# Reshaping a nanobody against a rhodanese domain

The target is a rhodanese domain-containing protein from Hyphomonadaceae, possibly one domain of a longer chain.

Target sequence: MGLFDKLFGGSSRPAIPQIDPADANDRVRKKQLILVDVRTESEWESGIPKGAHTVTLGDPRMVDTIYGFMKEDASAPVAVICRSGMRSGRAAKLLAGAGFTDVSNVRGGMMAWTAANLPVKQYRK

Starting design, a nanobody numbered sequentially along its chain: EVQLVESGGGLVQPGGSLRLSCAASDYNVSGYNVGWYRQAPGKGREFVAAILITGRTDYADSVKGRFTISRDNSKNTVYLQMNSLRAEDTAVYYCAAVVLTVDNEDYWGQGTQVTVSS

The predicted pose of the binder on its target:
Amino acid sequence: MGLFDKLFGGSSRPAIPQIDPADANDRVRKKQLILVDVRTESEWESGIPKGAHTVTLGDPRMVDTIYGFMKEDASAPVAVICRSGMRSGRAAKLLAGAGFTDVSNVRGGMMAWTAANLPVKQYRK
Amino acid sequence: EVQLVESGGGLVQPGGSLRLSCAASDYNVSGYNVGWYRQAPGKGREFVAAILITGRTDYADSVKGRFTISRDNSKNTVYLQMNSLRAEDTAVYYCAAVVLTVDNEDYWGQGTQVTVSS
Repeated sequence: MGLFDKLFGGSSRPAIPQIDPADANDRVRKKQLILVDVRTESEWESGIPKGAHTVTLGDPRMVDTIYGFMKEDASAPVAVICRSGMRSGRAAKLLAGAGFTDVSNVRGGMMAWTAANLPVKQYRK
Repeated sequence: EVQLVESGGGLVQPGGSLRLSCAASDYNVSGYNVGWYRQAPGKGREFVAAILITGRTDYADSVKGRFTISRDNSKNTVYLQMNSLRAEDTAVYYCAAVVLTVDNEDYWGQGTQVTVSS
């Protein structure tokens, strides 16, 4: 099972750190964190976190697109968010596998974000 | 469909050098993790080197300092420069590309033979 470990981002990677929604929001507002909503476009139509970028987990260009959001700085802090944290956990692992070094998953996703009354904005194409 | 074509293999004396090429069609190599694997007769395929989407590289311990992986996006090609070749480097070398998606699709070339004759 180790044949592709290096191409998938290694065989034994540390668990992806979780970040609480309030902490993520604070760092986004201070321009110290890039936040990416990896839900579907139809889900974005109900609102996205204020300051977030969007690219769906199913997009084969997701990793390359996020690299562009980070101005091709693989060391810049990035967090991913989905509805509950499950999809964004998978997205975070793909980013780590591509060589991003500071990747976090937003704990509890948009469910926790909205429960904490954190800012959302309208998705615009 | 993604197609990978390896070239640059051949017969070389110990201590010699070869440069392998992995040319891609129907995709940009910059969007994939790309690597080289090798398989000696009677053995399984083993990892040699990788270049990730972000440009980060990794190498098997047995080739560190002797082999260099690189990518030229303008030619849509990944290279493996192999220096200080040894008899134990004799193998078929395969290029592989992995799409980092939920499905984790992978693609392989047909291989190119490297023979280091003692």

Every structure here is a computed model, and each verdict on binding comes from scoring the interface in such models, not from a measurement.

## 1. G31I

G31 sits in CDR1. With no side chain, it made no steady contact with the target in the starting design. The replacement put a branched, greasy side chain there.

G31I was predicted to render the binder more potent against the target than the starting design, so it became the best design so far. In the model, I31 lay against the target's D64. Elsewhere, the binder's R56 gained a contact with G99, while its D106 lost one with F4. The likely reason is simple: isoleucine buries some surface where glycine offered almost none.

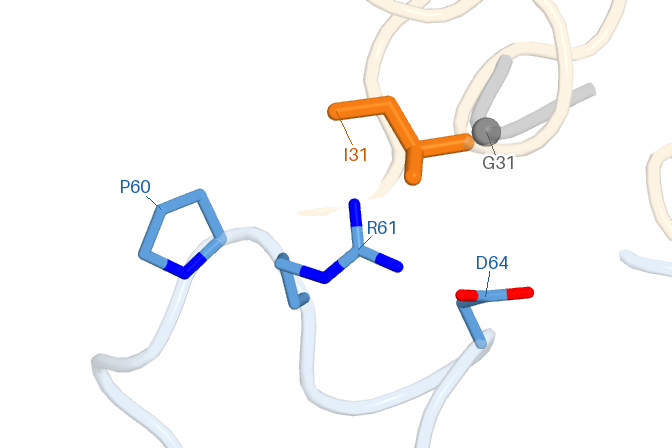
Close-up of G31I, with the old side chain in gray, the new one in orange and target residues P60, R61 and D64 in blue. In every panel, a dashed line is a polar contact in that particular model; only those that persist from model to model count as bonds in the text.

## 2. I53L + D58L + A96G

Two of these replacements fell in CDR2 and one in CDR3. I53 rested on the target's V63 and A98. D58 lay against L7 and F8, and its side chain hydrogen-bonded to the backbone of F8. A96 made only slight contact with L3 and F4.

Under I53L + D58L + A96G, the predicted affinity did not move appreciably, and the G31I design was kept. L53 now met P60 and R61, L58 met Y67, and G96 touched nothing steadily. The whole binder had settled in a different pose, so the old and new contacts cannot be matched one for one, and they do not explain why the two came out level.

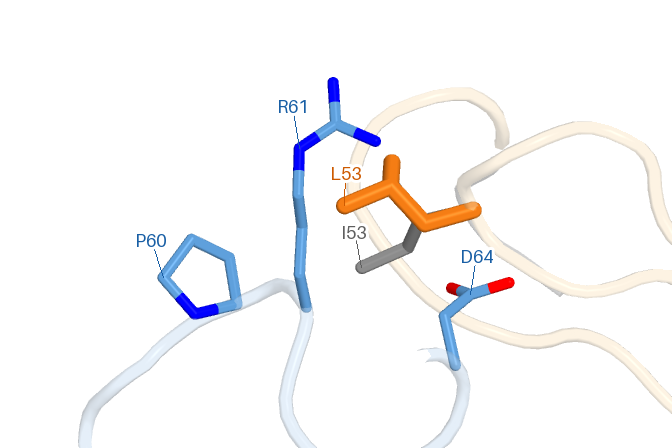
Close-up of I53L, with the old binder laid onto the new pose and target residues P60, R61 and D64 drawn.

## 3. V98L

V98 is in CDR3, and in the best design so far it sat against the target's L3. Leucine is also greasy but slightly larger.

Against the target, the V98L mutant was predicted to perform worse than the best design so far, and it was dropped. The model gave no trustworthy placement for L98, so the contacts offer no explanation. Both side chains are greasy, which means a loss of greasy character cannot be the cause.

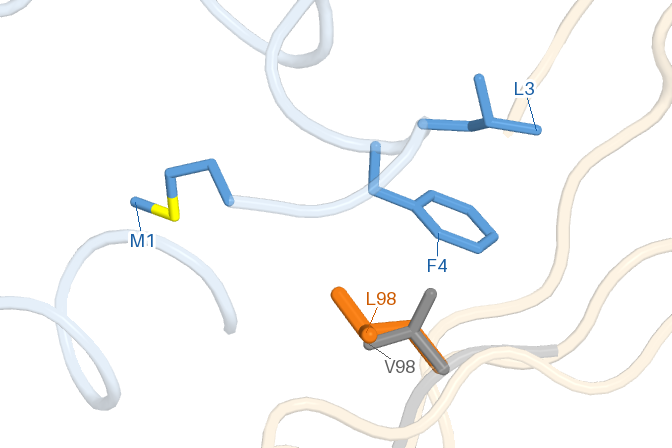
Close-up of V98L near target residues M1, L3 and F4.

## 4. D58Y

This replacement tested D58 on its own. The aspartate, in CDR2, touched the target's L7 and F8, with its side chain hydrogen-bonded to the F8 backbone. Tyrosine trades a small, negatively charged side chain for a large aromatic one.

Scoring D58Y suggested far poorer binding to the target, and the best design so far stood. No dependable pose emerged for Y58. Its bulk may be the difficulty, since the smaller leucine at this position had been part of a mutant that held level.

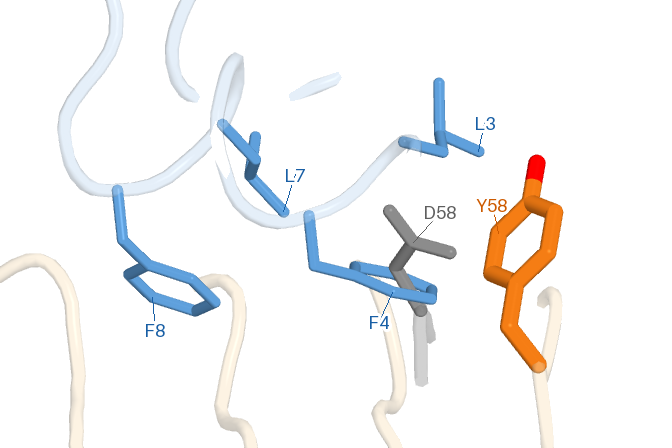
Close-up of D58Y near target residues L3, F4, L7 and F8.

## 5. R56Q

R56, also in CDR2, stretched over the target's F8 and G99. Glutamine is polar too, but shorter and uncharged.

R56Q was predicted to render the binder much less potent than the best design so far, and it was not carried forward. Q56 could not be placed with confidence. A plausible inference is that the shorter side chain covered less of the surface that arginine had reached.

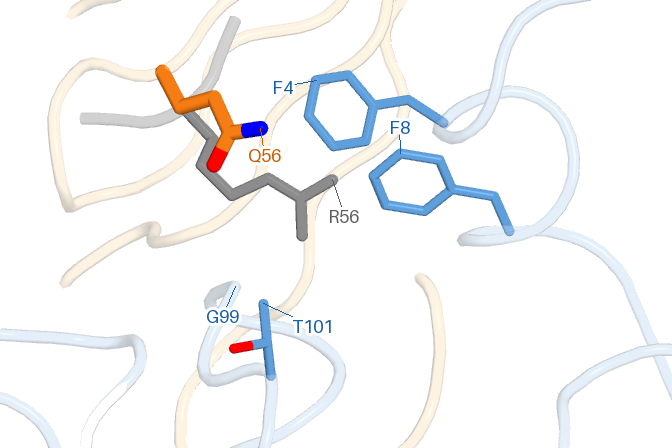
Close-up of R56Q near target residues F4, F8, G99 and T101.

## 6. L52Y

L52 in CDR2 was a purely greasy contact, set against the target's L7, F8 and A98. Tyrosine brought an aromatic ring and a polar hydroxyl.

Under L52Y, the predicted affinity moved downward, and the best design so far was unchanged. Y52 kept A98 and its side chain formed a hydrogen bond to the backbone of K6, but contact with L7 and F8 was gone. D106 of the binder also picked up F4. The new hydrogen bond probably did not repay the lost greasy contact.

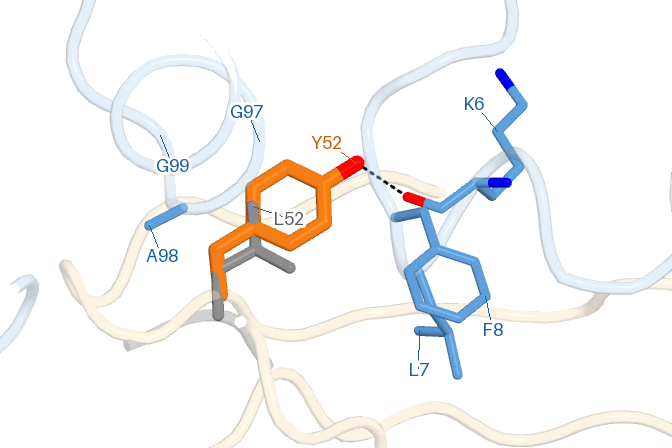
Close-up of L52Y near target residues K6, L7, F8, G97, A98 and G99.

## 7. V29I + Y32F + D106E

V29 and Y32, both in CDR1, made no steady contact with the target. D106, near the end of CDR3, lay against L3. Its replacement, glutamate, keeps the negative charge on a longer side chain.

Against the target, this triple mutant was predicted to perform better than the best design so far and took its place, with G31I retained. I29 and F32 still touched nothing, while E106 now met F4. The binder's S30 gained a hydrogen bond to D64, A96 reached F4, and V99 reached P60; R56 lost G99. Glutamate's extra length may have helped it reach F4, but the three replacements came together and the gain cannot be assigned to any one.

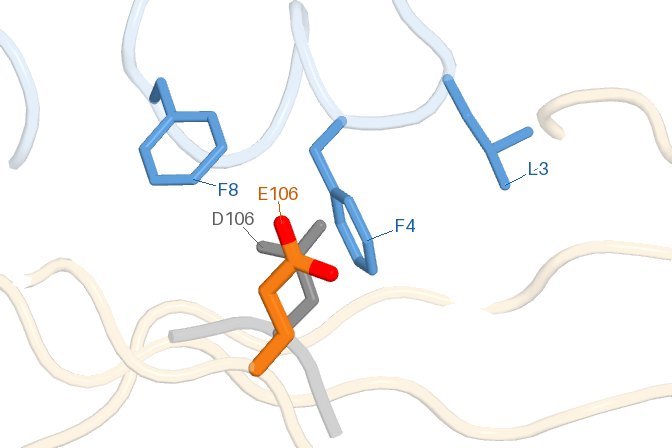
Close-up of D106E near target residues L3, F4 and F8.

## 8. N33K + V99I + L100F

N33 in CDR1 was well engaged: its side chain hydrogen-bonded to the backbone of the target's L7 and G97 and also rested on L7. In CDR3, V99 touched P60, and L100 touched F8 and A98.

Scoring N33K + V99I + L100F suggested far poorer binding to the target, so the best design so far remained. None of the three new side chains had a reliable position. Lysine is longer than asparagine and charged, so it may not have fitted the place where N33 made its hydrogen bonds, though the other two replacements could have contributed.

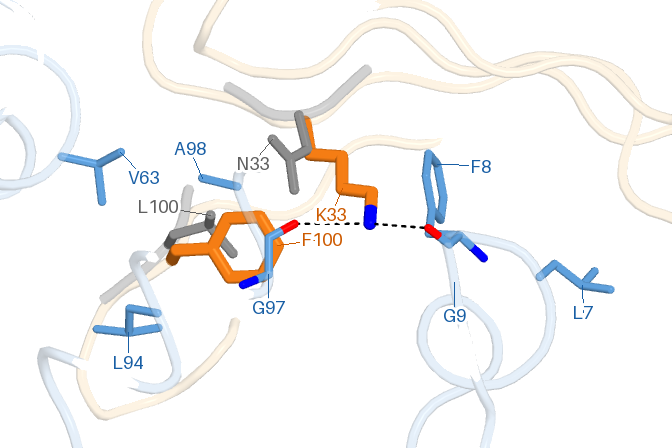
Close-up of N33K and L100F near target residues L7, F8, G9, V63, L94, G97 and A98.

## 9. D58Y + T101W + E106W

In the best design so far, D58 formed a salt bridge with the target's K6. T101 lay against P60 and E106 against F4, both from CDR3. All three positions received large aromatic side chains.

D58Y + T101W + E106W was predicted to render the binder far less potent than the best design so far, and it was discarded. The model was unsure of all three new residues. So much added bulk may have been hard to accommodate. D58Y had already scored far worse alone, but the shares of the two tryptophans cannot be separated.

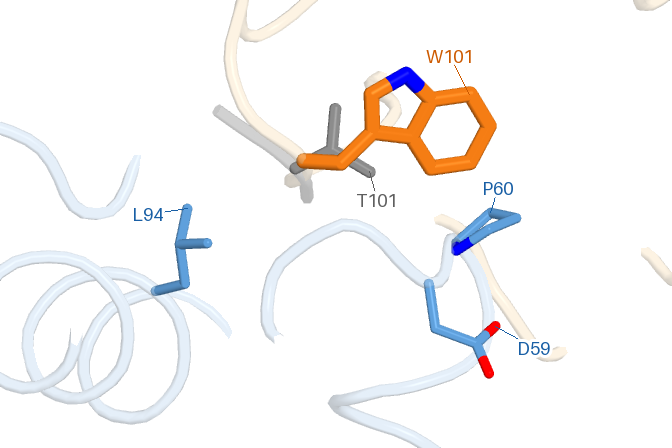
Close-up of T101W near target residues D59, P60 and L94.

## 10. V98Y + N104K + E106V

All three positions lie in CDR3 and face a greasy part of the target. V98 touched F4, L7 and F8; N104 touched F8; E106 touched F4.

Under V98Y + N104K + E106V, the predicted affinity moved sharply downward, and the best design so far was retained. No secure pose was found for the new side chains. One possible reason is that lysine brought a positive charge up against greasy F8, but the trial does not isolate it.

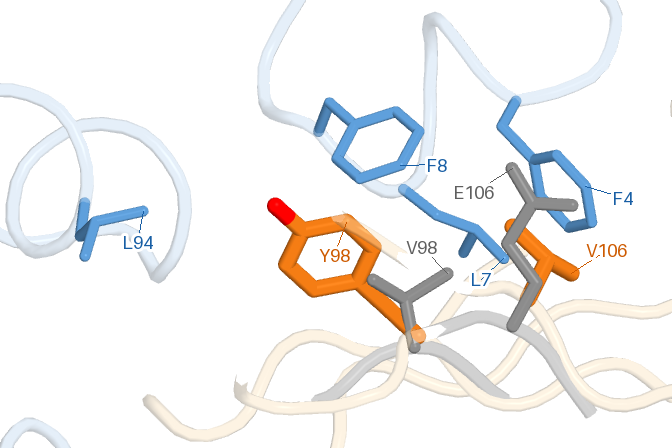
Close-up of V98Y and E106V, with the mutant laid onto the earlier design's pose and target residues F4, L7, F8 and L94 drawn.

## 11. D58N + V99L + N104S

Here D58 gave up its charge but stayed about the same size. Before the change it held its salt bridge with K6, while V99 lay on P60 and N104 on F8.

Against the target, this mutant was predicted to perform about on a par with the best design so far, which was kept. N58 moved to G9, L99 kept only a faint contact with P60, and S104 had none. The binder's S30 lost its hydrogen bond to D64, and N33 lost its contacts with L7. In return, Y37 met K6 and A50 met L7. Those gains may have offset the losses, including that of the charge pair.

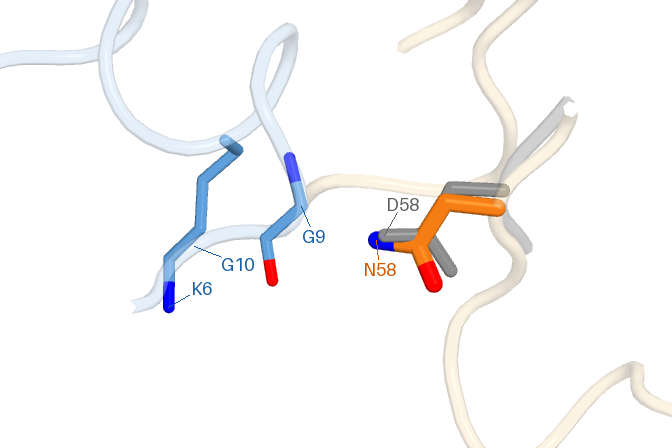
Close-up of D58N near target residues K6, G9 and G10.

## 12. T54A + G55R + V98L

T54 in CDR2 was among the busiest residues. It touched Y67, A74, A98, G99 and F100, its backbone hydrogen-bonded to Y67 and paired with the backbone of A98, and its side chain hydrogen-bonded to the A98 backbone. Neighboring G55 made no steady contact. V98 lay on F4, L7 and F8.

Scoring T54A + G55R + V98L suggested better binding to the target, and all three replacements were carried forward. A54 kept Y67, G99, F100 and the backbone pairing with A98. R55 only grazed Y67, L98 held L7 and F8 but not F4, and R56 regained G99. Leucine's greasy side chain plausibly suits L7 and F8. Yet V98L alone had scored worse in an earlier design, so the gain belongs to the combination.

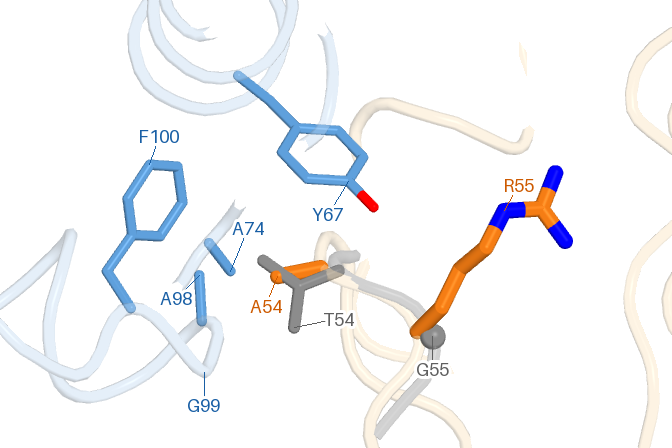
Close-up of T54A and G55R near target residues Y67, A74, A98, G99 and F100.

## 13. A54T + D58Y + E105S

This mutant restored threonine at 54, where A54 touched Y67, G99 and F100 and paired with the A98 backbone. It also replaced D58, again in its salt bridge with K6, and E105, a CDR3 residue with no steady contact.

A54T + D58Y + E105S was predicted to render the binder less potent than the best design so far, and it was set aside. T54 recovered A74, A98 and hydrogen bonds to Y67 and A98, but Y58 and S105 touched nothing steadily. V102 gained R90 and R56 lost G99. Neutral tyrosine could not replace the charge pair with K6, which may account for part of the drop.

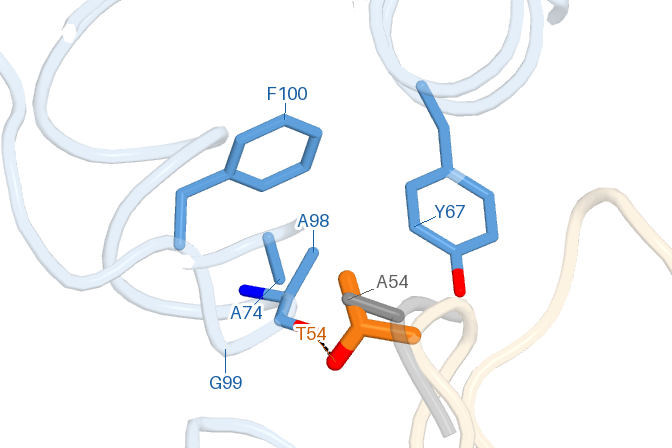
Close-up of A54T near target residues Y67, A74, A98, G99 and F100.

## 14. S30N + L98H + E106G

S30 in CDR1 hydrogen-bonded to the target's D64. In CDR3, L98 lay on L7 and F8, and E106 on F4.

Under S30N + L98H + E106G, the predicted affinity moved far downward, and the best design so far stayed in place. N30 kept only a trace of contact with D64. H98 still met L7 and F8, G106 met nothing, and R55 gained Y67. Glycine has no side chain with which to hold F4, a likely part of the loss, though the three effects are not separable.

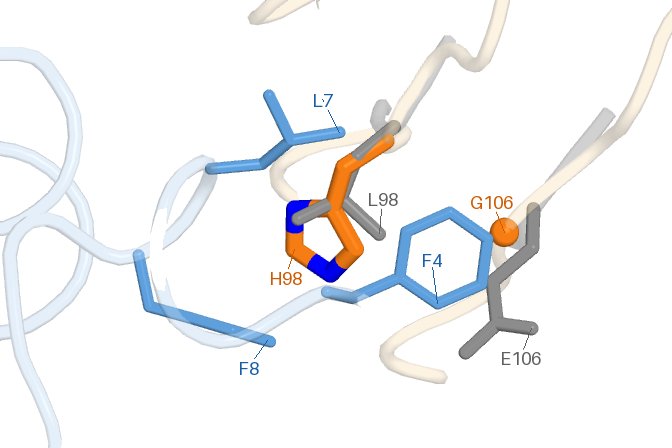
Close-up of L98H and E106G near target residues F4, L7 and F8.

## 15. V99L

V99 in CDR3 lay against the target's P60. Leucine, slightly larger and equally greasy, was now tried there alone.

Against the target, the V99L mutant was predicted to perform about on a par with the best design so far, so no change was adopted. L99 kept P60, and the binder's L100 gained L94. The two side chains are probably alike enough to serve the same role.

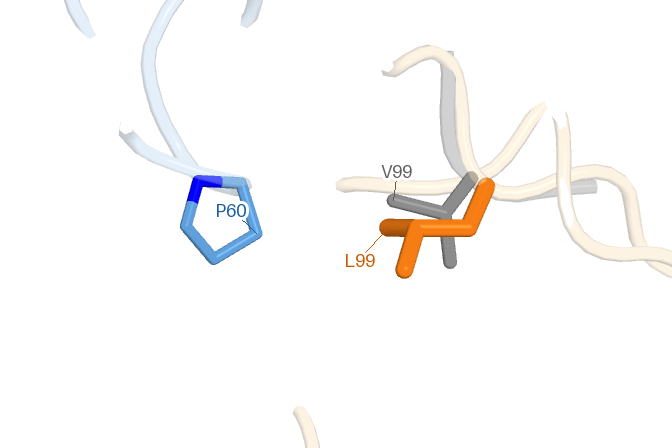
Close-up of V99L near target residue P60.

## 16. N33S

N33 was changed by itself this time. Its side chain still hydrogen-bonded to the backbone of L7 and G97 and rested on L7. Serine is polar but shorter.

Scoring N33S suggested far poorer binding to the target, and the replacement was rejected. S33 had no well-defined pose. Serine may simply be too short to make both of asparagine's hydrogen bonds.

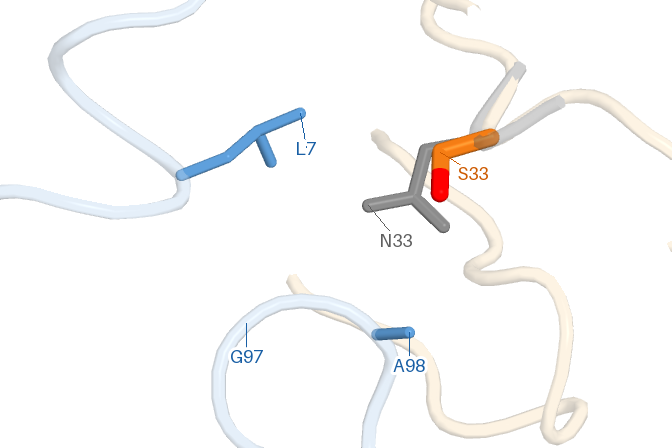
Close-up of N33S near target residues L7, G97 and A98.

## The best design overall

The T54A + G55R + V98L mutant remained the best. It also carries G31I, V29I, Y32F and D106E, and it was predicted to bind far better than the starting design.

Final design: EVQLVESGGGLVQPGGSLRLSCAASDYNISIFNVGWYRQAPGKGREFVAAILIARRTDYADSVKGRFTISRDNSKNTVYLQMNSLRAEDTAVYYCAALVLTVDNEEYWGQGTQVTVSS

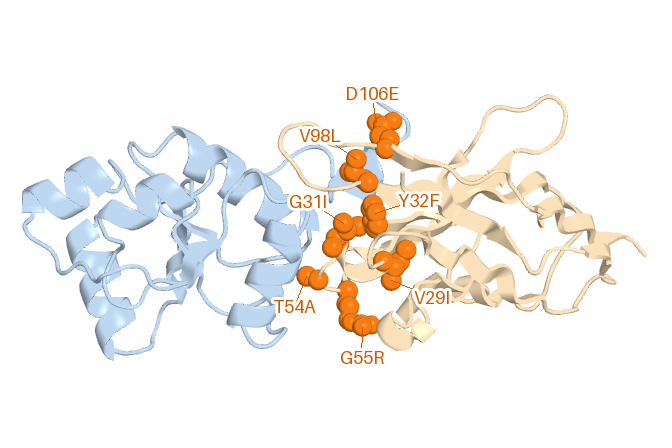
The whole final complex, with the target in pale blue, the binder in pale orange and the side chains that differ from the start as orange spheres.

## What this target wants from a binder

The predictions favor a largely greasy surface, pinned by a few polar contacts, against the target's L7, F8, A98 and their neighbors. The clearest polar position is N33, which reaches the backbone of L7 and G97. Serine alone scored far worse there, and lysine was part of another large drop, so asparagine is worth keeping.

At 58, aspartate can pair with K6. Tyrosine should be avoided: it scored far worse alone and appeared in two other losing mutants. The charge itself looks less essential, since asparagine and leucine each sat in combinations that held level. R56 also merits keeping, given the large predicted cost of glutamine, although its contact with G99 came and went between models.

Among the greasy positions, L52 did better than tyrosine, and I31 better than glycine. Position 99 accepted valine or leucine against P60. Position 98 is less settled: leucine scored worse alone but belongs to the best combination, while tyrosine and histidine appeared only in mutants that scored far worse.

Position 54 favors a small residue beside Y67, G99 and F100, with alanine doing well in combination. Glutamate at 106 accompanied a gain and met F4, whereas tryptophan, valine and glycine there all came with large losses. Those last lessons rest on grouped replacements, so they are leads to test one at a time.